# Nanobody design against an Opitutaceae beta-xylosidase domain protein

The target is a beta-xylosidase C-terminal Concanavalin A-like domain-containing protein from Opitutaceae.

Target sequence: MRQPLLHGIDLGSPLRGGRTTRTATGLELEAGGADIWGHRDECHFAFTPVDGNFEASVRIHALSMADVYTKAGLMLRASLAEGSAHVMLLSFGDNQPRNRNNGGLEFQSRAETDGPCAGIYPPQPLPPQPDFPVHFPHVWLKLVRAGATFTALASSDGRAWRTFCVHQQELPTQAYLGLAVTSHHPEQTVRATFDPLTLADPT

Starting nanobody, numbered sequentially like the target: QVQLVESGGGLVQSGDSLRLSCTASGRLDTNTILGWYRQAPGKRRELVADIGYYGVAFYADSVKGRFTISRDNTKDTVYLQMNSLKPEDTAVYYCNAEVKGENRHYWGKGTQVTVSS

Co-folded model of the target and the binder:
Amino acid sequence: MRQPLLHGIDLGSPLRGGRTTRTATGLELEAGGADIWGHRDECHFAFTPVDGNFEASVRIHALSMADVYTKAGLMLRASLAEGSAHVMLLSFGDNQPRNRNNGGLEFQSRAETDGPCAGIYPPQPLPPQPDFPVHFPHVWLKLVRAGATFTALASSDGRAWRTFCVHQQELPTQAYLGLAVTSHHPEQTVRATFDPLTLADPT
Amino acid sequence: QVQLVESGGGLVQSGDSLRLSCTASGRLDTNTILGWYRQAPGKRRELVADIGYYGVAFYADSVKGRFTISRDNTKDTVYLQMNSLKPEDTAVYYCNAEVKGENRHYWGKGTQVTVSS
């Protein structure tokens, strides 16, 4: 298990630039951007290069909102181009009273550079007790790569993990893994705070 | 459920301009992408342009610099300003709404644009 240094950049030239700041307990990302979706992304991305298979996990300690669809999560990108192919396990902000599914999780992907995105959503029906609740600071995300197979998992305590999905997608062996945040509002930024990203070779 | 009604099509000459409008009804939110596709006879439907809630647009290469997409969220209306029209722009133009949480596209019935030389 290691905790790599992450390098922060803006992707897609968001109107409000972001930044990555080390804190006593991990990282803080300030991020703008219209969205991470479609044919290009506008976000802040704090990343490390990776080579081959991995198991990565992070606790999202807090996420402020500029929009009900403000999002933050673990992303693997083929390149640092704004339209790069990627996979991402993400959390929305905790605002369940206004949007019953807004505090949940999503897995999204762009299979081809400059192509469209697709999403995998929580199973229906919408229960009183959602399968993947989001109540900061009790949000842990995990992404496991084995070749072209990605397993996305979540936890509310950092100990008991539940599989969100298993996804098949080709991505380069050498790629960029990190924390991505978009405000989902081009004129506003949000703050996301994380414990250190934990990176391991899969066992 | 999203319903879409297009307007503004017609017959014009090469070099002319047209403005298409599409009014959406139903459940639109900041996660909804509105856009325009077109289908010429014997061809597949192709994306022309789309635009997110906050105004970030994408254009097909064939229309960049000539077409401008815009969106008025107070009226739930998307517009396509088509300048310097060419005969190759002749098609049925369809309004589209992409609802990301549903992985679904909703379509209008289309409006004919014909550009004569």

All structures and binding effects here are computed, and none has been tested experimentally.

## CDR2 and the neighboring loops

As a result of Y54->F + G101->S, predicted affinity decreases relative to the starting nanobody, which remains the template. Binder Y54 hydrogen-bonds to target D67 and rests against H184, H185 and P186, while binder G101 grazes target Y121. The design has no reliable pose. Losing the tyrosine hydroxyl may matter, but the serine could also be responsible.

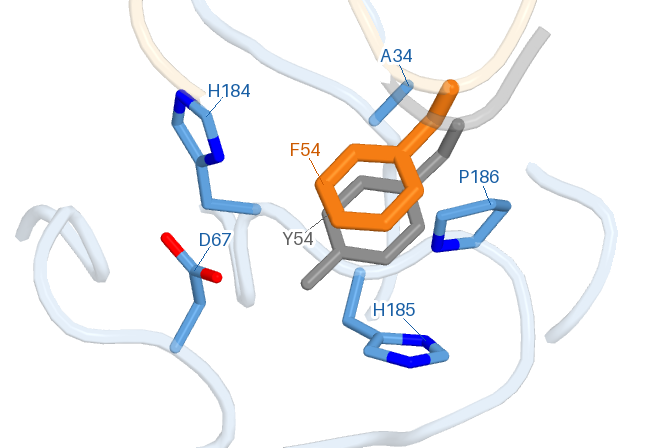
Y54->F, with the old side chain gray, the new one orange, and target A34, D67, H184, H185 and P186 blue. Here and below, any dashes link polar atoms that lie close in one sampled model; only those that persist from model to model count as bonds in the text.

The V56->T + F58->Y replacements boost predicted affinity, and this design becomes the template. Binder V56 lies against target A34, whereas T56 only brushes A34, R40 and E42. Either ring at binder position 58 meets target H39. Hydroxyls may suit this polar patch, although the contacts do not clearly explain the gain.

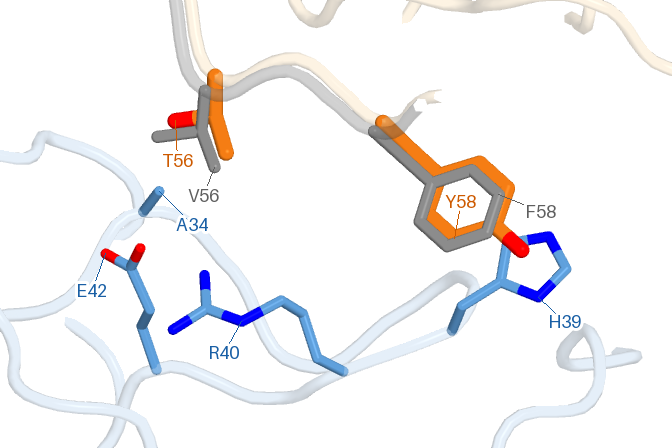
V56->T + F58->Y with target A34, H39, R40 and E42.

With D29->F in place, the target is predicted to be engaged far worse than by the template. In CDR1, binder D29 both hydrogen-bonds to target Y69 and leans on it. Phenylalanine cannot make that bond, a plausible cause of the loss, though the design cannot be placed with confidence. D29 stays.

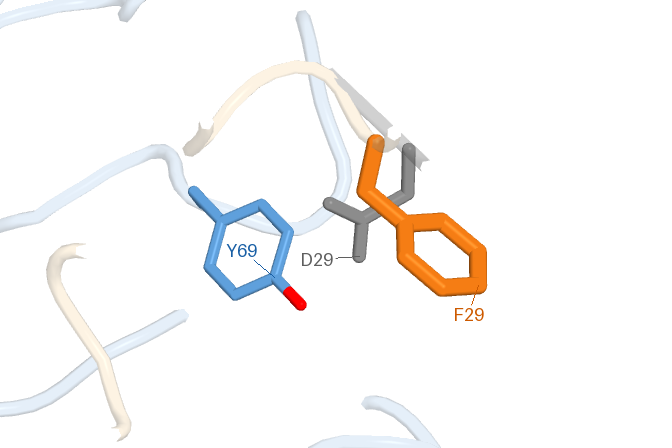
D29->F beside target Y69.

The I33->V + Y54->L design, built from the template, is predicted to be much the weaker binder and is dropped. Binder I33 only skims target W37, while binder Y54 bonds to target D67 and covers H185 and P186. Leucine has neither a ring nor a hydrogen-bond donor, but the new pose is uncertain and the replacements cannot be judged separately.

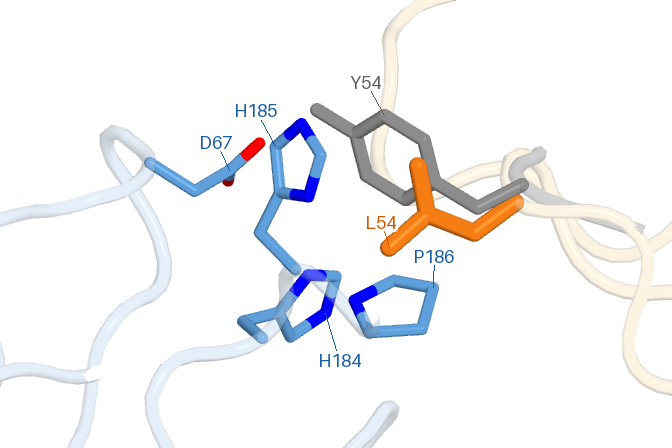
Y54->L laid onto the earlier design's pose, with target D67, H184, H185 and P186.

As a result of Y54->W, modeled affinity increases, giving a new template. Tryptophan gives up the bond to target D67 but bonds to the backbone of target H184 and spreads over A34, H184, H185 and P186. Binder T56 also settles against target R40. This suggests that the site suits an aromatic ring able to donate a hydrogen bond, with some freedom in the partner.

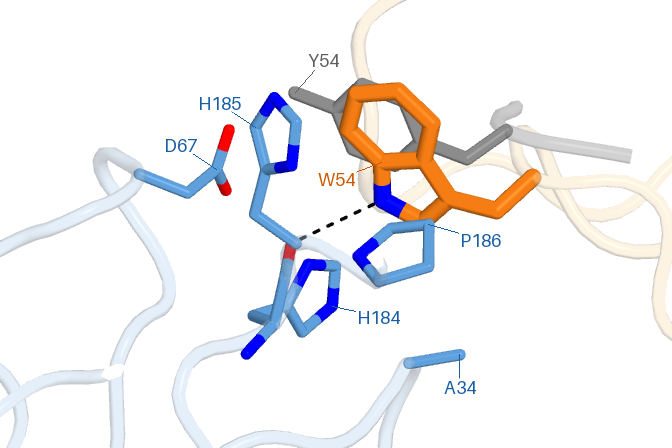
Y54->W among target A34, D67, H184, H185 and P186.

## Around target Y69, D35 and H184

The N31->G replacement raises predicted affinity and is carried forward. Binder N31 rests on target Y69, whereas glycine makes only glancing contact with target Y69 and H184. Reduced contact does not explain the gain, though glycine's backbone freedom might help CDR1 settle.

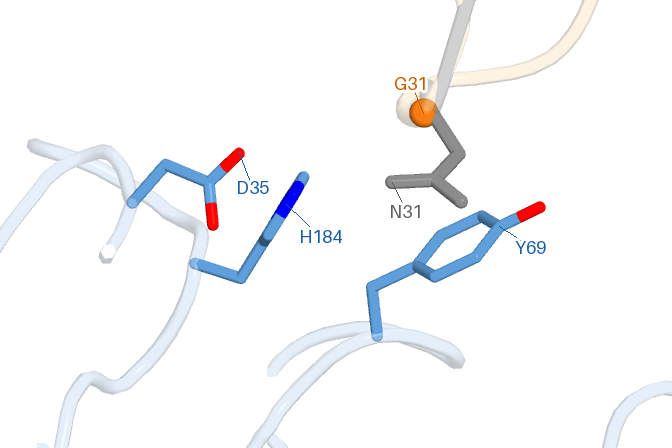
N31->G with target D35, Y69 and H184.

With K100->E + G101->L in CDR3, modeled binding is worse than the template's, so neither is kept. Binder K100 forms a salt bridge with target D35, contacts W37 and bonds to H184, though it sits near the like-charged target K71. E100 instead meets target Y69, makes a backbone bond to target N102 and approaches the acidic target E106. Binder L101 trades glycine's backbone bond to target N101 for one to Y69, and lies against target P97, R98 and N101. The lost salt bridge or the rearranged loop could each be costly.

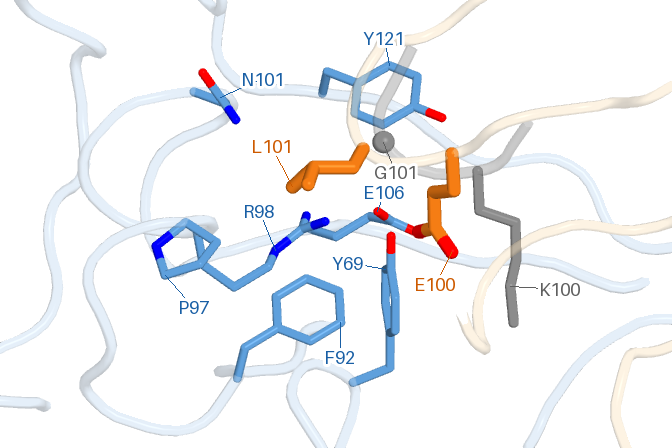
K100->E + G101->L with target Y69, P97, R98, N101 and E106.

Built from the template, the G52->K + W54->Y design is the stronger predicted binder and takes its place. Binder G52 has no lasting contact, but lysine reaches along target D35 and bonds to the backbone of W37. Binder Y54 regains its bond to target D67 in place of tryptophan's bond to H184.

Elsewhere, binder T56 shifts from target R40 to A34, binder Y58 picks up R40, binder E98 bonds to target W37, and binder G101 loses its bond to target N101. Since tyrosine earlier trails tryptophan, lysine is the likelier source of the gain, but it is never tested alone.

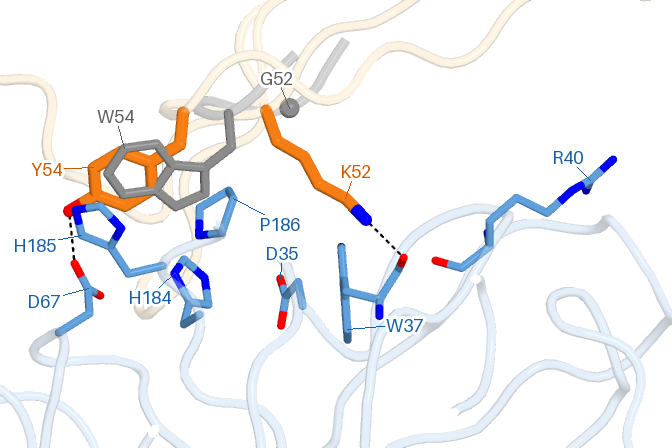
G52->K + W54->Y with target D35, W37, D67, H184, H185 and P186.

As a result of D29->F + G31->N, predicted affinity falls sharply, and the template stands. Binder N31 rests on target Y69 and bonds to it, but F29 loses aspartate's hold on Y69 and finds no stable partner. Binder K100 also loses contact with Y69. The result agrees with the large loss from D29->F alone.

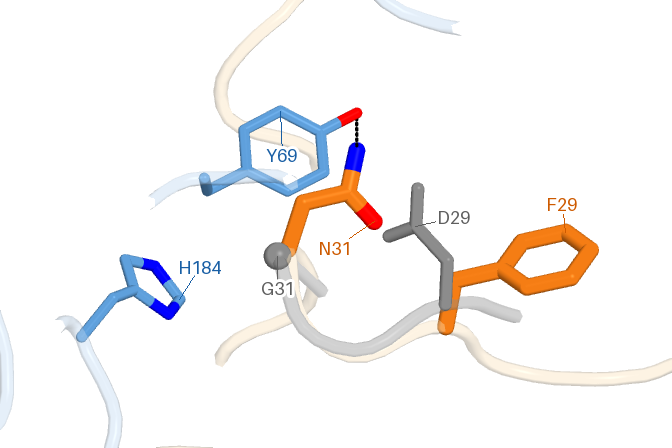
D29->F + G31->N near target Y69 and H184.

The G31->N + K100->E replacements boost computed affinity, and both enter the template. Binder N31 again lies against target Y69. Binder E100 forms a salt bridge with target K71, bonds to H184 and stays on W37, although target D35 is now a like-charged neighbor. Binder I33, E102 and N103 gain contacts with target W37, Y121 and A118, respectively.

Each replacement also appears in a weaker design, so context seems to matter. With glycine at binder position 101, glutamate reaches K71, which it does not do beside leucine.

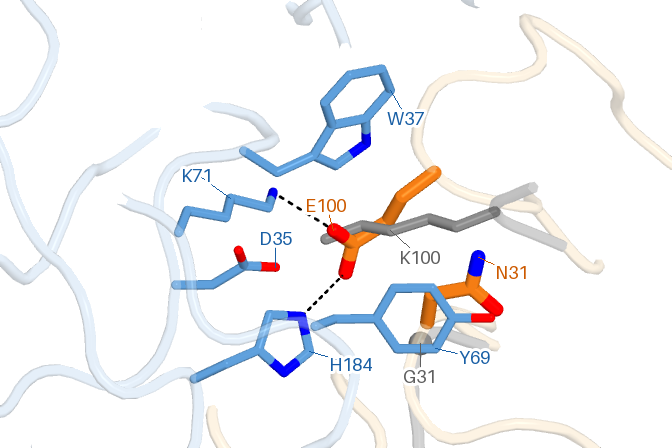
G31->N + K100->E with target D35, W37, Y69, K71 and H184.

## CDR3 at the target strands, and the flanking loops

With G101->H in place, the target is expected to be bound far less well than by the template, which keeps G101. This glycine lightly touches target W37, E106, G119, I120 and Y121. Histidine presses on target W37, F92 and E106, bonds to K71 and E106, and makes a backbone bond to Y121. However, binder E100 loses its salt bridge, and binder I33 and E98 no longer pack against target W37. The new contacts seem to displace more valuable ones.

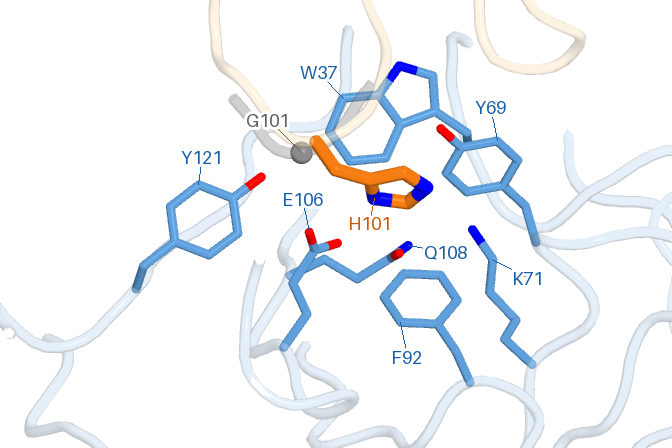
G101->H among target W37, K71, F92, E106 and Y121.

The G101->K design, made from the same template, is a much weaker binder in the model and is set aside. Lysine makes a backbone bond to target Y121 but brings positive charge near target R98. The bond to target H184 passes from binder E100 to binder N31, and E100 nears target E106. Binder I33 and E102 lose their contacts with target W37 and Y121. Both crowding and repulsion may contribute.

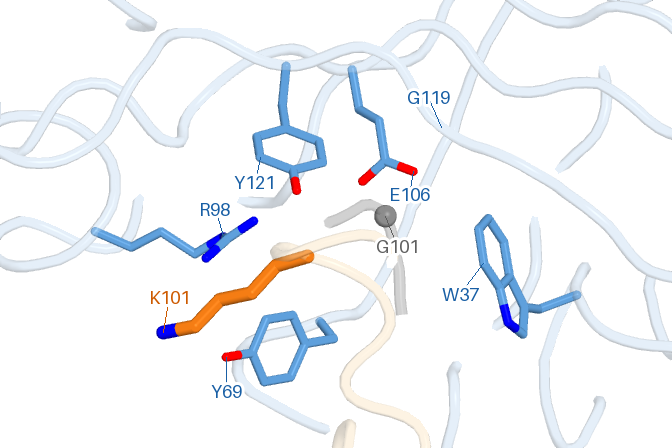
G101->K with target W37, R98, E106 and Y121.

After N103->S, predicted affinity holds about level, and the template retains N103. Serine keeps the hydrogen bond to the backbone of target G119 while giving up asparagine's packing against A118 and G119. That bond may therefore be this position's main contribution.

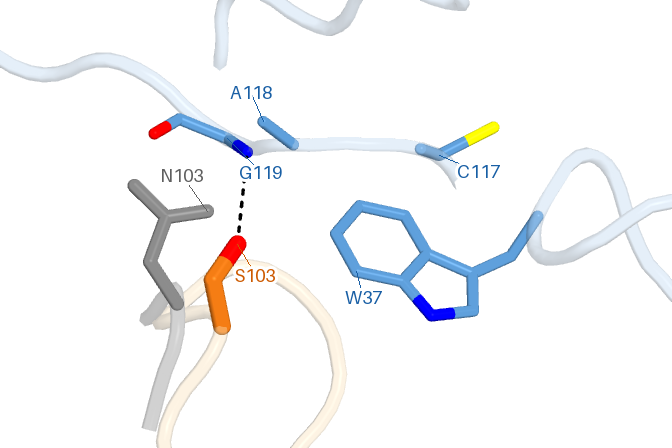
N103->S beside target C117, A118 and G119.

The T30->S + K52->N replacements severely compromise predicted affinity and are discarded. Binder T30 bonds to and rests on target D67, while binder K52 reaches target D35 and the W37 backbone. Serine lacks threonine's methyl group, and asparagine lacks lysine's length and charge. No dependable pose emerges, and either change could be responsible.

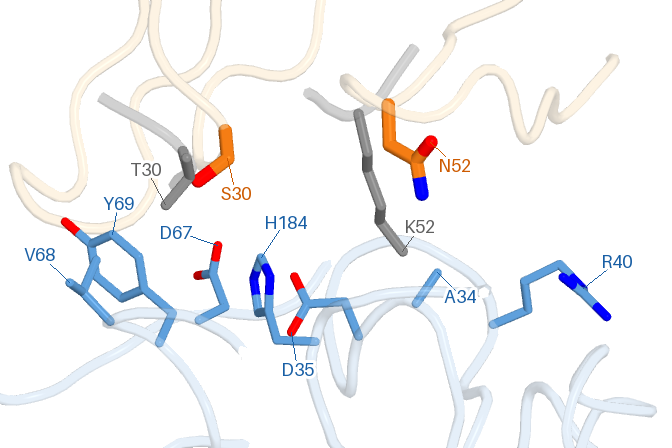
T30->S + K52->N with target A34, D35, R40, D67 and Y69.

With N103->Y in place, modeled engagement is far worse than the template's, and N103 stays. Tyrosine still touches target A118 but loses both the packing and the backbone hydrogen bond at target G119. Together with the serine result, this suggests a need for a short polar side chain that can bond to the strand.

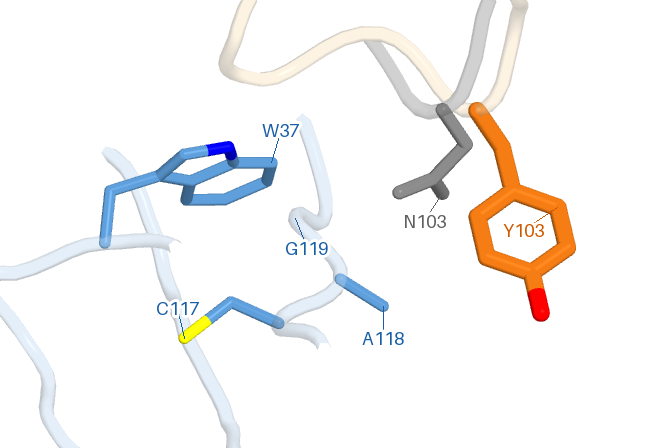
N103->Y beside target W37, A118 and G119.

## The whole interface

The best design carries G52->K + V56->T + F58->Y + K100->E. It has a confidently modeled interface and is predicted to bind far better than the starting nanobody.

Final sequence: QVQLVESGGGLVQSGDSLRLSCTASGRLDTNTILGWYRQAPGKRRELVADIKYYGTAYYADSVKGRFTISRDNTKDTVYLQMNSLKPEDTAVYYCNAEVEGENRHYWGKGTQVTVSS

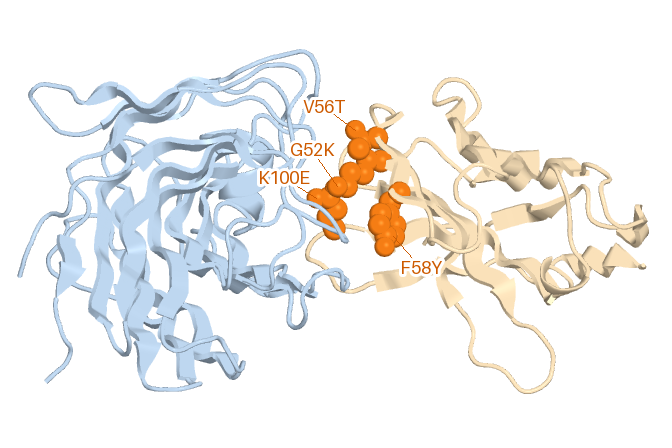
The final complex, with the target pale blue, the binder pale orange, and side chains that differ from the start as orange spheres.

In CDR1, the predictions favor D29 bonded to target Y69, alongside T30 on target D67 and I33 on target W37. Binder position 31 accepts glycine or asparagine, depending on context.

In CDR2, they favor an aromatic hydrogen-bond donor, tyrosine or tryptophan, at position 54 against target H184 to P186. Binder K52 reaching target D35 and W37 is also favored, as are binder T56 and Y58 by target A34, H39 and R40, although the evidence for these comes from paired replacements.

In CDR3, the favored arrangement has binder E98 on target W37, binder E100 paired with target K71, glycine at 101, and asparagine or serine at 103 bonded to the backbone of target G119.

The predictions argue against phenylalanine at binder position 29, tyrosine at 103 and larger residues at 101, where added contacts can come at the expense of existing ones. Less conclusively, they also disfavor side chains that cannot hydrogen-bond at 54, and shortening those at 30 and 52 together.